Fitting a nanobody to the helices of a DksA/TraR protein

One glutamate stood out on the target, a DksA/TraR C4-type zinc finger domain-containing protein from Microbacterium. It sat on a helix where a tryptophan, a leucine and a stretch of backbone from the starting nanobody all converged on it. The structures and outcomes described here were all computed, with each design judged at its predicted interface, and nothing was measured.

The target: MSVDTAFSSAPTVDYTRTRQFLQKELEEREAAIRESRPTSAPNVDPVSWATSQATQRVIDQITAALERIDAGTYGRCIRCRGPIVAARLEIMPYAENCIDCQRDVDRR

The starting nanobody: EVQLVESGGGLVQAGGSLGLSCSASGLTVSSSWNGWYRQAPGKQREFVARILIRGSTIYADTVKGRFTISRDNAKNTVYLQMNSLKPEDTAVYYCSSKEPGGPEYWGQGTLVTVSS

Predicted complex (target, then binder):
Amino acid sequence: MSVDTAFSSAPTVDYTRTRQFLQKELEEREAAIRESRPTSAPNVDPVSWATSQATQRVIDQITAALERIDAGTYGRCIRCRGPIVAARLEIMPYAENCIDCQRDVDRR
Amino acid sequence: EVQLVESGGGLVQAGGSLGLSCSASGLTVSSSWNGWYRQAPGKQREFVARILIRGSTIYADTVKGRFTISRDNAKNTVYLQMNSLKPEDTAVYYCSSKEPGGPEYWGQGTLVTVSS
């Protein structure tokens, strides 16, 4: 049961809506980065460059979250493998770390 | 060194179909996020499609239902099948490839012209 159903070990959460939301967010952010594309030189327009990099990082996080849904590991912290609290995923569906591991990443 | 080479571009009548290929070397498409972008004259590059490592696909709203991204891991090649082409699909099409956490690589582009 659990060996063959490891991929269904979260029967209380159907990620279909989360996937649809993340795909929509990805498309919107891809469109937005195109409109605000910075110059190739950060020293010429550092504000636009920083904004573009921040948006690209979110695009990557959304893409990685979609991969985790595909892999059946969504909802697990990528550092400690422990569960990510549902309230945290509700606010930030592309969160990669549980709150404790995220504090460690932020302190670096 | 990483190289991405697009091919298959050309002139096609509106309503027609065209298949693009992106041959990769120096990276493995099966462990990368692979995508297609396009740039029309005088416009910025826009997202078209992406295929994820496990095979899920993402499309821009403007191409959904008409374009299909796919890949052949044995040939290390990514494809874009474009059906029901419109003049507004006229652009240089670029493939892109990115390993998670790594840099993004781009091809040189292939021109697609859709005439009425």

That glutamate was E67, numbering sequentially along each chain and using no antibody scheme. Its partners were the binder's W33 in CDR1 and L52 and I53 in CDR2. The site was rich in acid, with the target's E27, E30 and D60 forming salt bridges to the binder's K64, R50 and K98, respectively. Each step changed the best design so far, beginning with this one.

The first step combined R50Y, I53N and T57H in CDR2, and computed binding went down sharply. The variant had no reliable pose. R50 had paired with the target's E30, while the backbones of I53 and T57 had hydrogen-bonded to its E67 and Q23. Tyrosine cannot form a salt bridge, which may have mattered, but the changes were not tested separately.

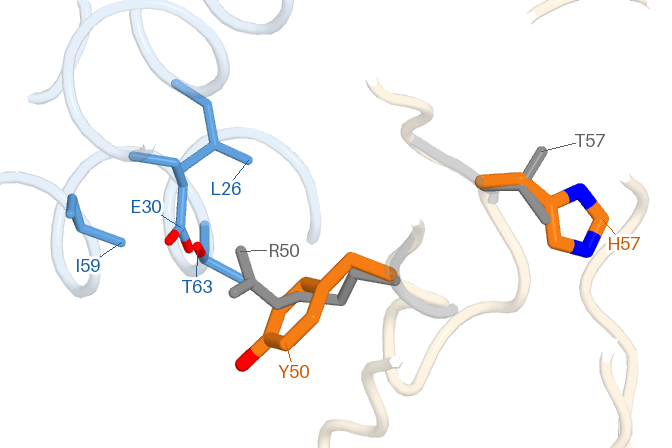
R50Y and T57H near the target's L26 and E30, overlaid on the earlier pose, with old side chains gray, new ones orange and target residues blue. These views use one predicted model apiece and draw its polar contacts as dashes; the text counts only contacts that most of the models share.

Next came S32Y in CDR1 with R50K and Y59H in CDR2, and the modelled interface improved. K50 kept the salt bridge to E30 and added packing against the target's L26, as suits a positive charge on a flexible hydrocarbon stem. Position 32 had no steady contact before or after, and position 59 still only grazed the target's E27. The lysine was the most visible difference, though its share of the gain is unknown. All three changes were carried forward.

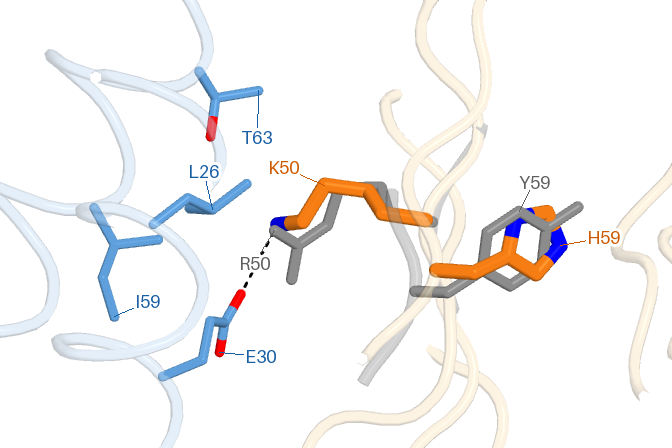
R50K and Y59H, with the target's L26, E30, I59 and T63.

I58S, also in CDR2, was predicted to be very harmful. The isoleucine had rested against the target's Q23 and L26, and with serine the model could not place the binder with confidence. A small polar side chain probably left that leucine without a hydrophobic partner.

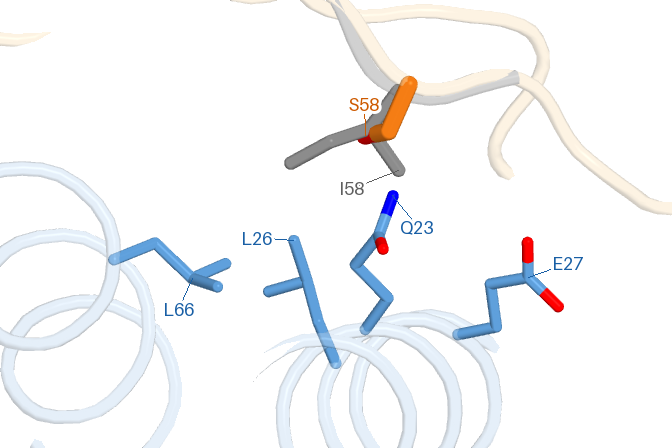
I58S on the earlier pose, beside the target's Q23, L26 and E27.

L52Y was computed to be unfavorable. Leucine had packed against the target's L66 and E67, whereas tyrosine lay against its D60 and T63 and hydrogen-bonded to D60, with the binder in a different pose. The ring may have been too large for the original spot, and the new bond evidently did not compensate.

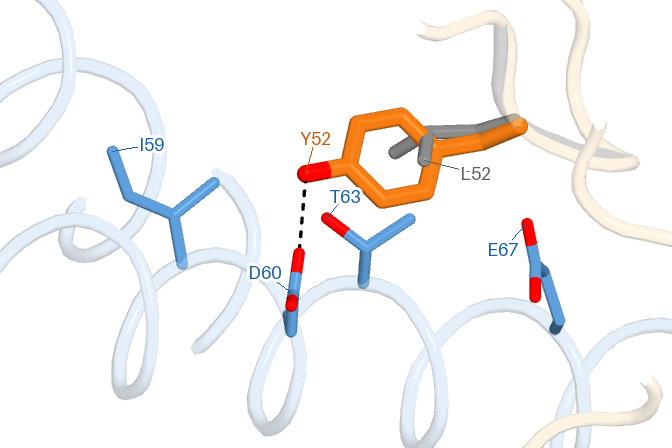
L52Y with the target's D60, T63 and E67, the old binder laid onto the new pose.

With I53P and S56G in CDR2 and E104L in CDR3, the predicted effect was strongly negative. No convincing pose emerged. Proline lacks the backbone NH that probably bonded position 53 to E67, and glycine lacks the hydroxyl that serine could offer the target's D70. E104 had made no steady contact, so the CDR2 changes are the likelier suspects.

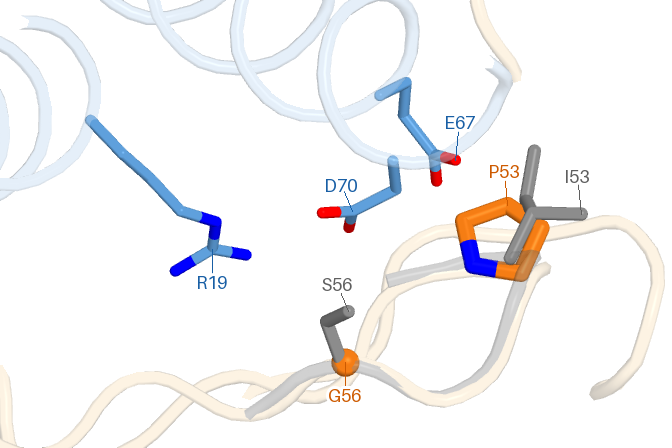
S56G and I53P on the earlier pose, near the target's R19, E67 and D70.

A step with L52V, I53K and E104P sent computed binding down. Valine still touched E67 but no longer reached L66, which the binder's I58 now contacted. K53 kept the backbone bond and packed against E67, P104 stayed clear of the target, and the backbone of the binder's G101 gained a bond to D60. Shortening residue 52 may have outweighed these additions, but it was not tested alone.

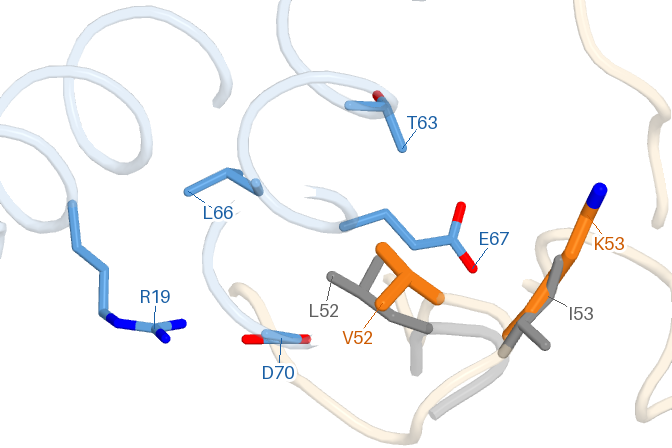
L52V and I53K beside the target's L66, E67 and D70.

After R54Q and S56G in CDR2 and K98N in CDR3, the modelled interface deteriorated badly. R54 had lain against the target's D70 and A71, S56 had bonded to D70, and K98 had paired with D60. The variant lacked a dependable pose, plausibly because it had lost two positive charges and a hydroxyl facing an acidic surface.

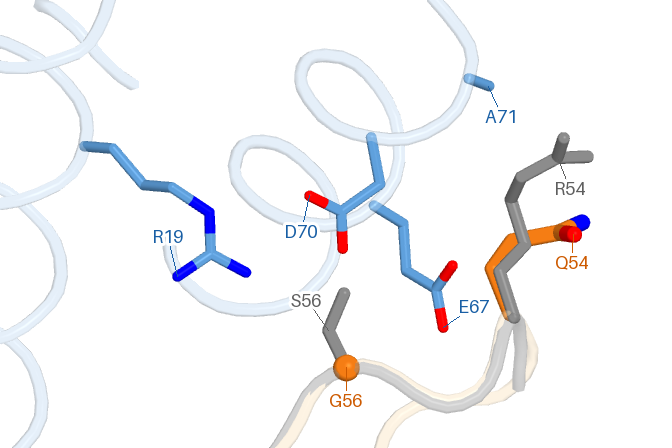
R54Q and S56G on the earlier pose, with the target's E67, D70 and A71.

L52V, I53L and I58F together were computed to be highly unfavorable. Valine again lost L66, and L53 kept the backbone bond to E67 while packing against it. Phenylalanine retained the target's Q23 and L26 and extended to its R19 and L66. These contacts do not explain so large a drop, and they show that touching more residues need not mean a better fit.

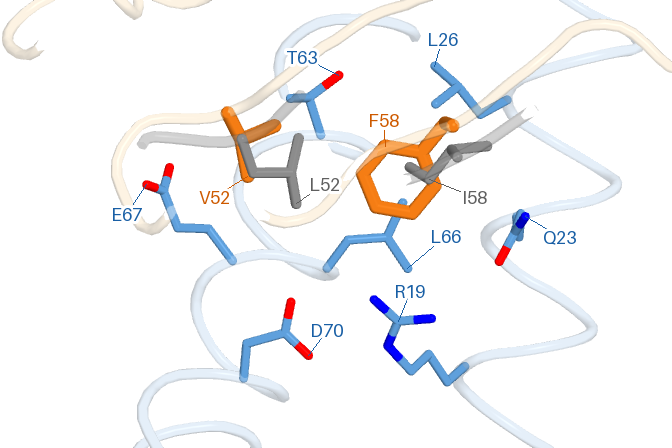
I58F and L52V among the target's R19, Q23, L26, L66 and E67.

I58P made computed binding fall steeply. The model no longer settled on a pose, leaving no counterpart to isoleucine's packing on Q23 and L26. Proline is nonpolar, but it reaches less far and constrains the backbone, and either could have disturbed this part of CDR2.

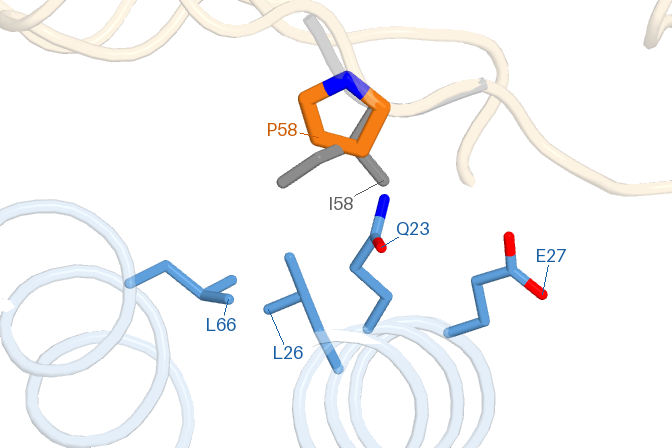
I58P on the earlier pose, next to the target's Q23, L26 and E27.

The combination of K50R, L52I and R54D was predicted to be severely harmful. Its placement on the target was uncertain. Arginine at 50 had paired with E30 in the starting design, so it seems an unlikely sole cause. Isoleucine altered the shape facing L66 and E67, and aspartate put a negative charge where R54 had met D70, inviting repulsion.

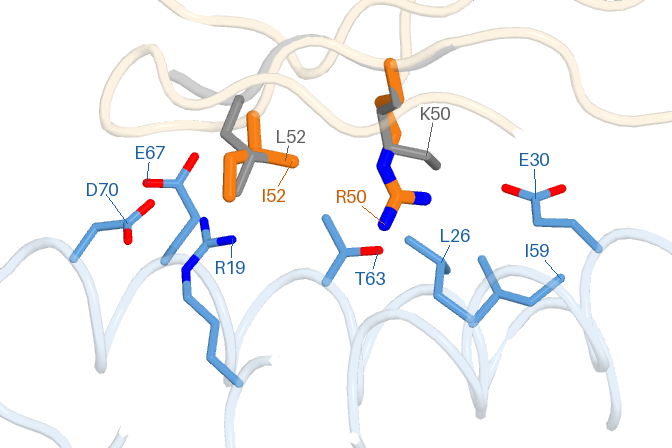
L52I and K50R on the earlier pose, with the target's L26, E30 and E67.

For W33Y in CDR1, the predicted effect was large and negative. Tryptophan had covered the target's D60, T63, A64 and E67 and hydrogen-bonded to E67, while the tyrosine variant had no trustworthy pose. A single ring probably could not span that stretch of helix and put a donor in the same place.

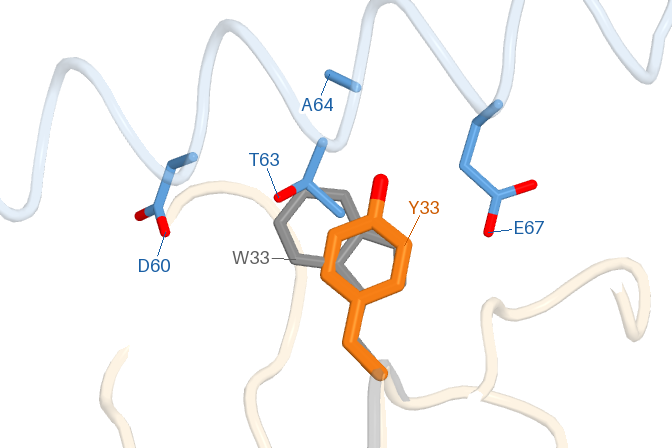
W33Y on the earlier pose, facing the target's D60, T63, A64 and E67.

L52P caused the modelled interface to deteriorate greatly. Where leucine had fitted against L66 and E67, proline yielded no clear arrangement. It likely gave up that packing and may also have distorted the neighboring backbone that bonded to E67.

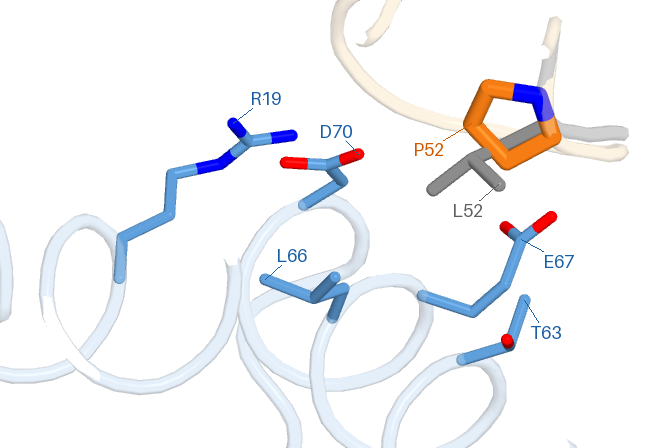
L52P on the earlier pose, near the target's T63, L66 and E67.

With K98R in CDR3, computed binding went up. Arginine preserved the salt bridge to D60 and also packed against the target's Q56, probably helped by its longer reach and broad, flat tip. Elsewhere, the binder's framework residue Q39 gained contact with the target's P38 and W49, including a hydrogen bond to the P38 backbone. This variant became the best design so far.

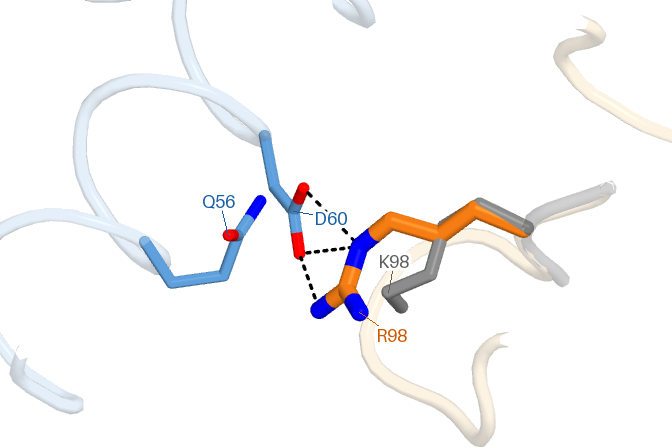
K98R with the target's Q56 and D60, the old binder laid onto the new pose.

K50R, I53L and R54E were then computed to be strongly unfavorable as a set. The binder could not be placed reliably. K50 had paired with E30, the backbones of I53 and R54 had bonded to E67, and R54 had packed on D70 and A71. The first two swaps were chemically mild, so suspicion falls on the new acid near E67 and D70, without proof.

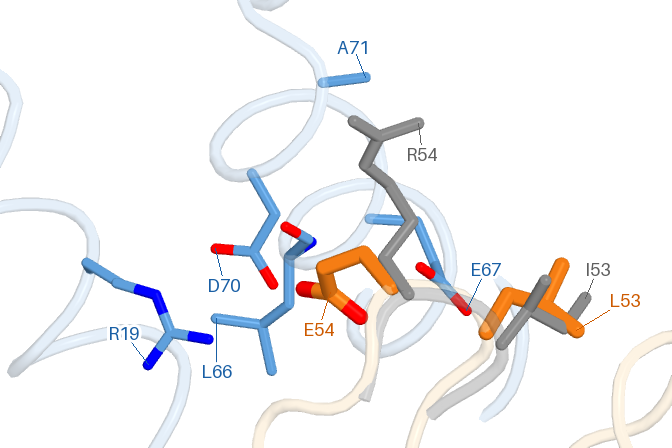
R54E and I53L on the earlier pose, beside the target's E67, D70 and A71.

K50W was predicted to be very harmful. It removed the lysine's salt bridge to E30, and no well-defined pose remained. Both the missing charge and the bulk of the indole could be responsible, which would also fit the earlier variant with tyrosine here.

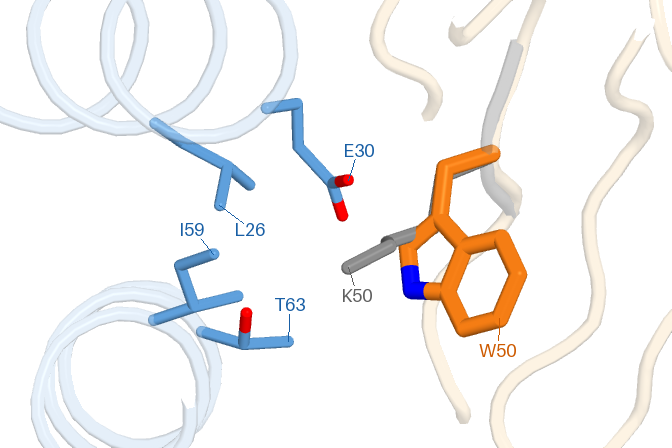
K50W on the earlier pose, with the target's L26, E30, I59 and T63.

For S56Y, the predicted effect was negative. Serine had hydrogen-bonded to the target's R19 and D70, whereas tyrosine packed against R19, L66 and D70 and bonded to Q23. The pose shifted. The binder's I58 gained L66 and its D61 gained a backbone bond to E27, but W33 lost its packing on E67 and Q39 let go of P38. Making room for the ring seems to have cost more than it returned.

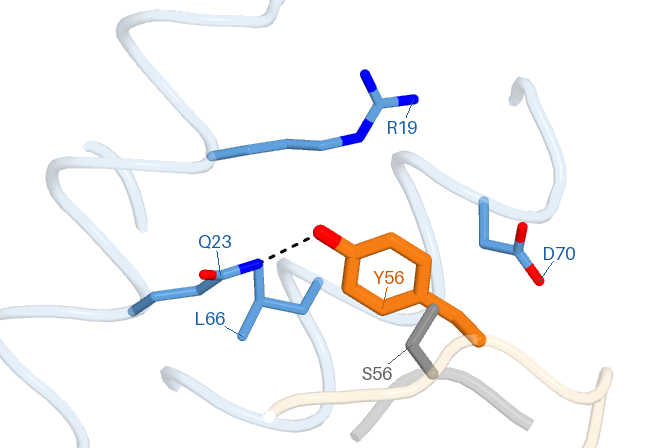
S56Y among the target's R19, Q23, L66 and D70.

R54S and I58K in CDR2, joined by G101D in CDR3, drove computed binding far down. The pose was unresolved. Serine gave up the long side chain that had lain on D70 and A71, lysine brought a charge toward the hydrophobic L26, and aspartate added an acid where G101 had bonded to D60. Any of these could have contributed.

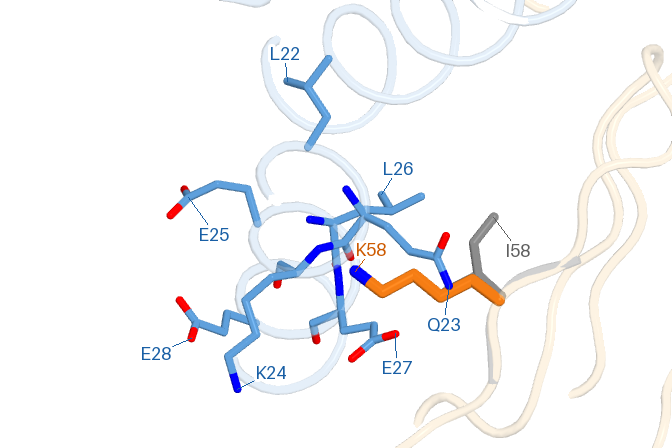
I58K on the earlier pose, along the target's Q23, L26 and E27.

Under W33V, L52M and T57R, the modelled interface deteriorated heavily. Again there was no credible pose. Valine could hardly replace tryptophan's broad cover from D60 to E67 or its hydrogen bond. Methionine also altered the side chain facing L66, while T57 had only brushed Q23, and their separate effects are unknown.

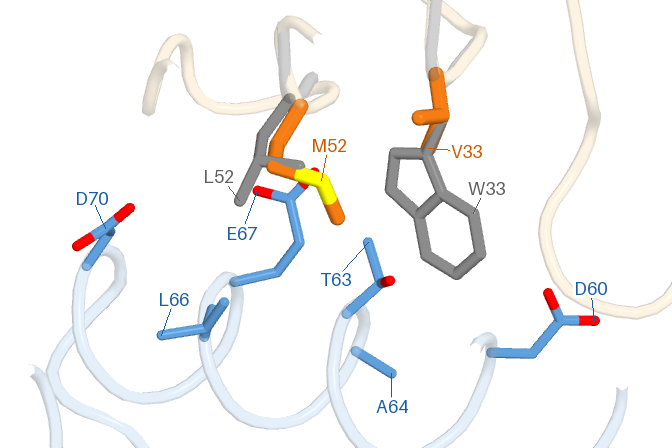
L52M and W33V on the earlier pose, with the target's D60, T63, L66 and E67.

The best design overall was the one from the K98R step, which also carried S32Y, R50K and Y59H. Its predicted binding was much better than that of the start, although confidence in the modelled interface was only moderate.

Its sequence: EVQLVESGGGLVQAGGSLGLSCSASGLTVSSYWNGWYRQAPGKQREFVAKILIRGSTIHADTVKGRFTISRDNAKNTVYLQMNSLKPEDTAVYYCSSREPGGPEYWGQGTLVTVSS

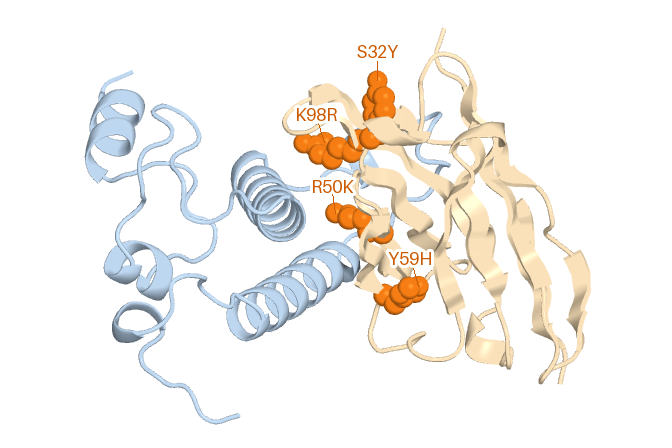
The final complex, with the target pale blue, the binder pale orange and side chains that differ from the start as orange spheres.

For this target, the predictions favor positive side chains facing the acids: lysine at binder position 50 for E30, arginine at 98 for D60 and Q56, and the retained R54 beside D70. They favor tryptophan at 33 across the helix from D60 to E67, leucine at 52 against L66, and isoleucine at 58 against Q23 and L26. A small serine at 56 suited R19 and D70, and the backbone at 53 and 54 bonded to E67. The framework also took part, with Y37 and F47 on the target's E30, K64 on its E27, and Q39, R45, Y94 and W106 around its W49, though none of these binder positions was varied.

The predictions argue against proline at 52 or 58, a smaller side chain at 33, serine at 58, and bulky rings at 50, 52 or 56. Less directly, since these came only in combinations, they discourage acids at 54 or 101 and proline at 53. What they favor most is keeping the existing fit and refining the positive side chains while preserving their salt bridges.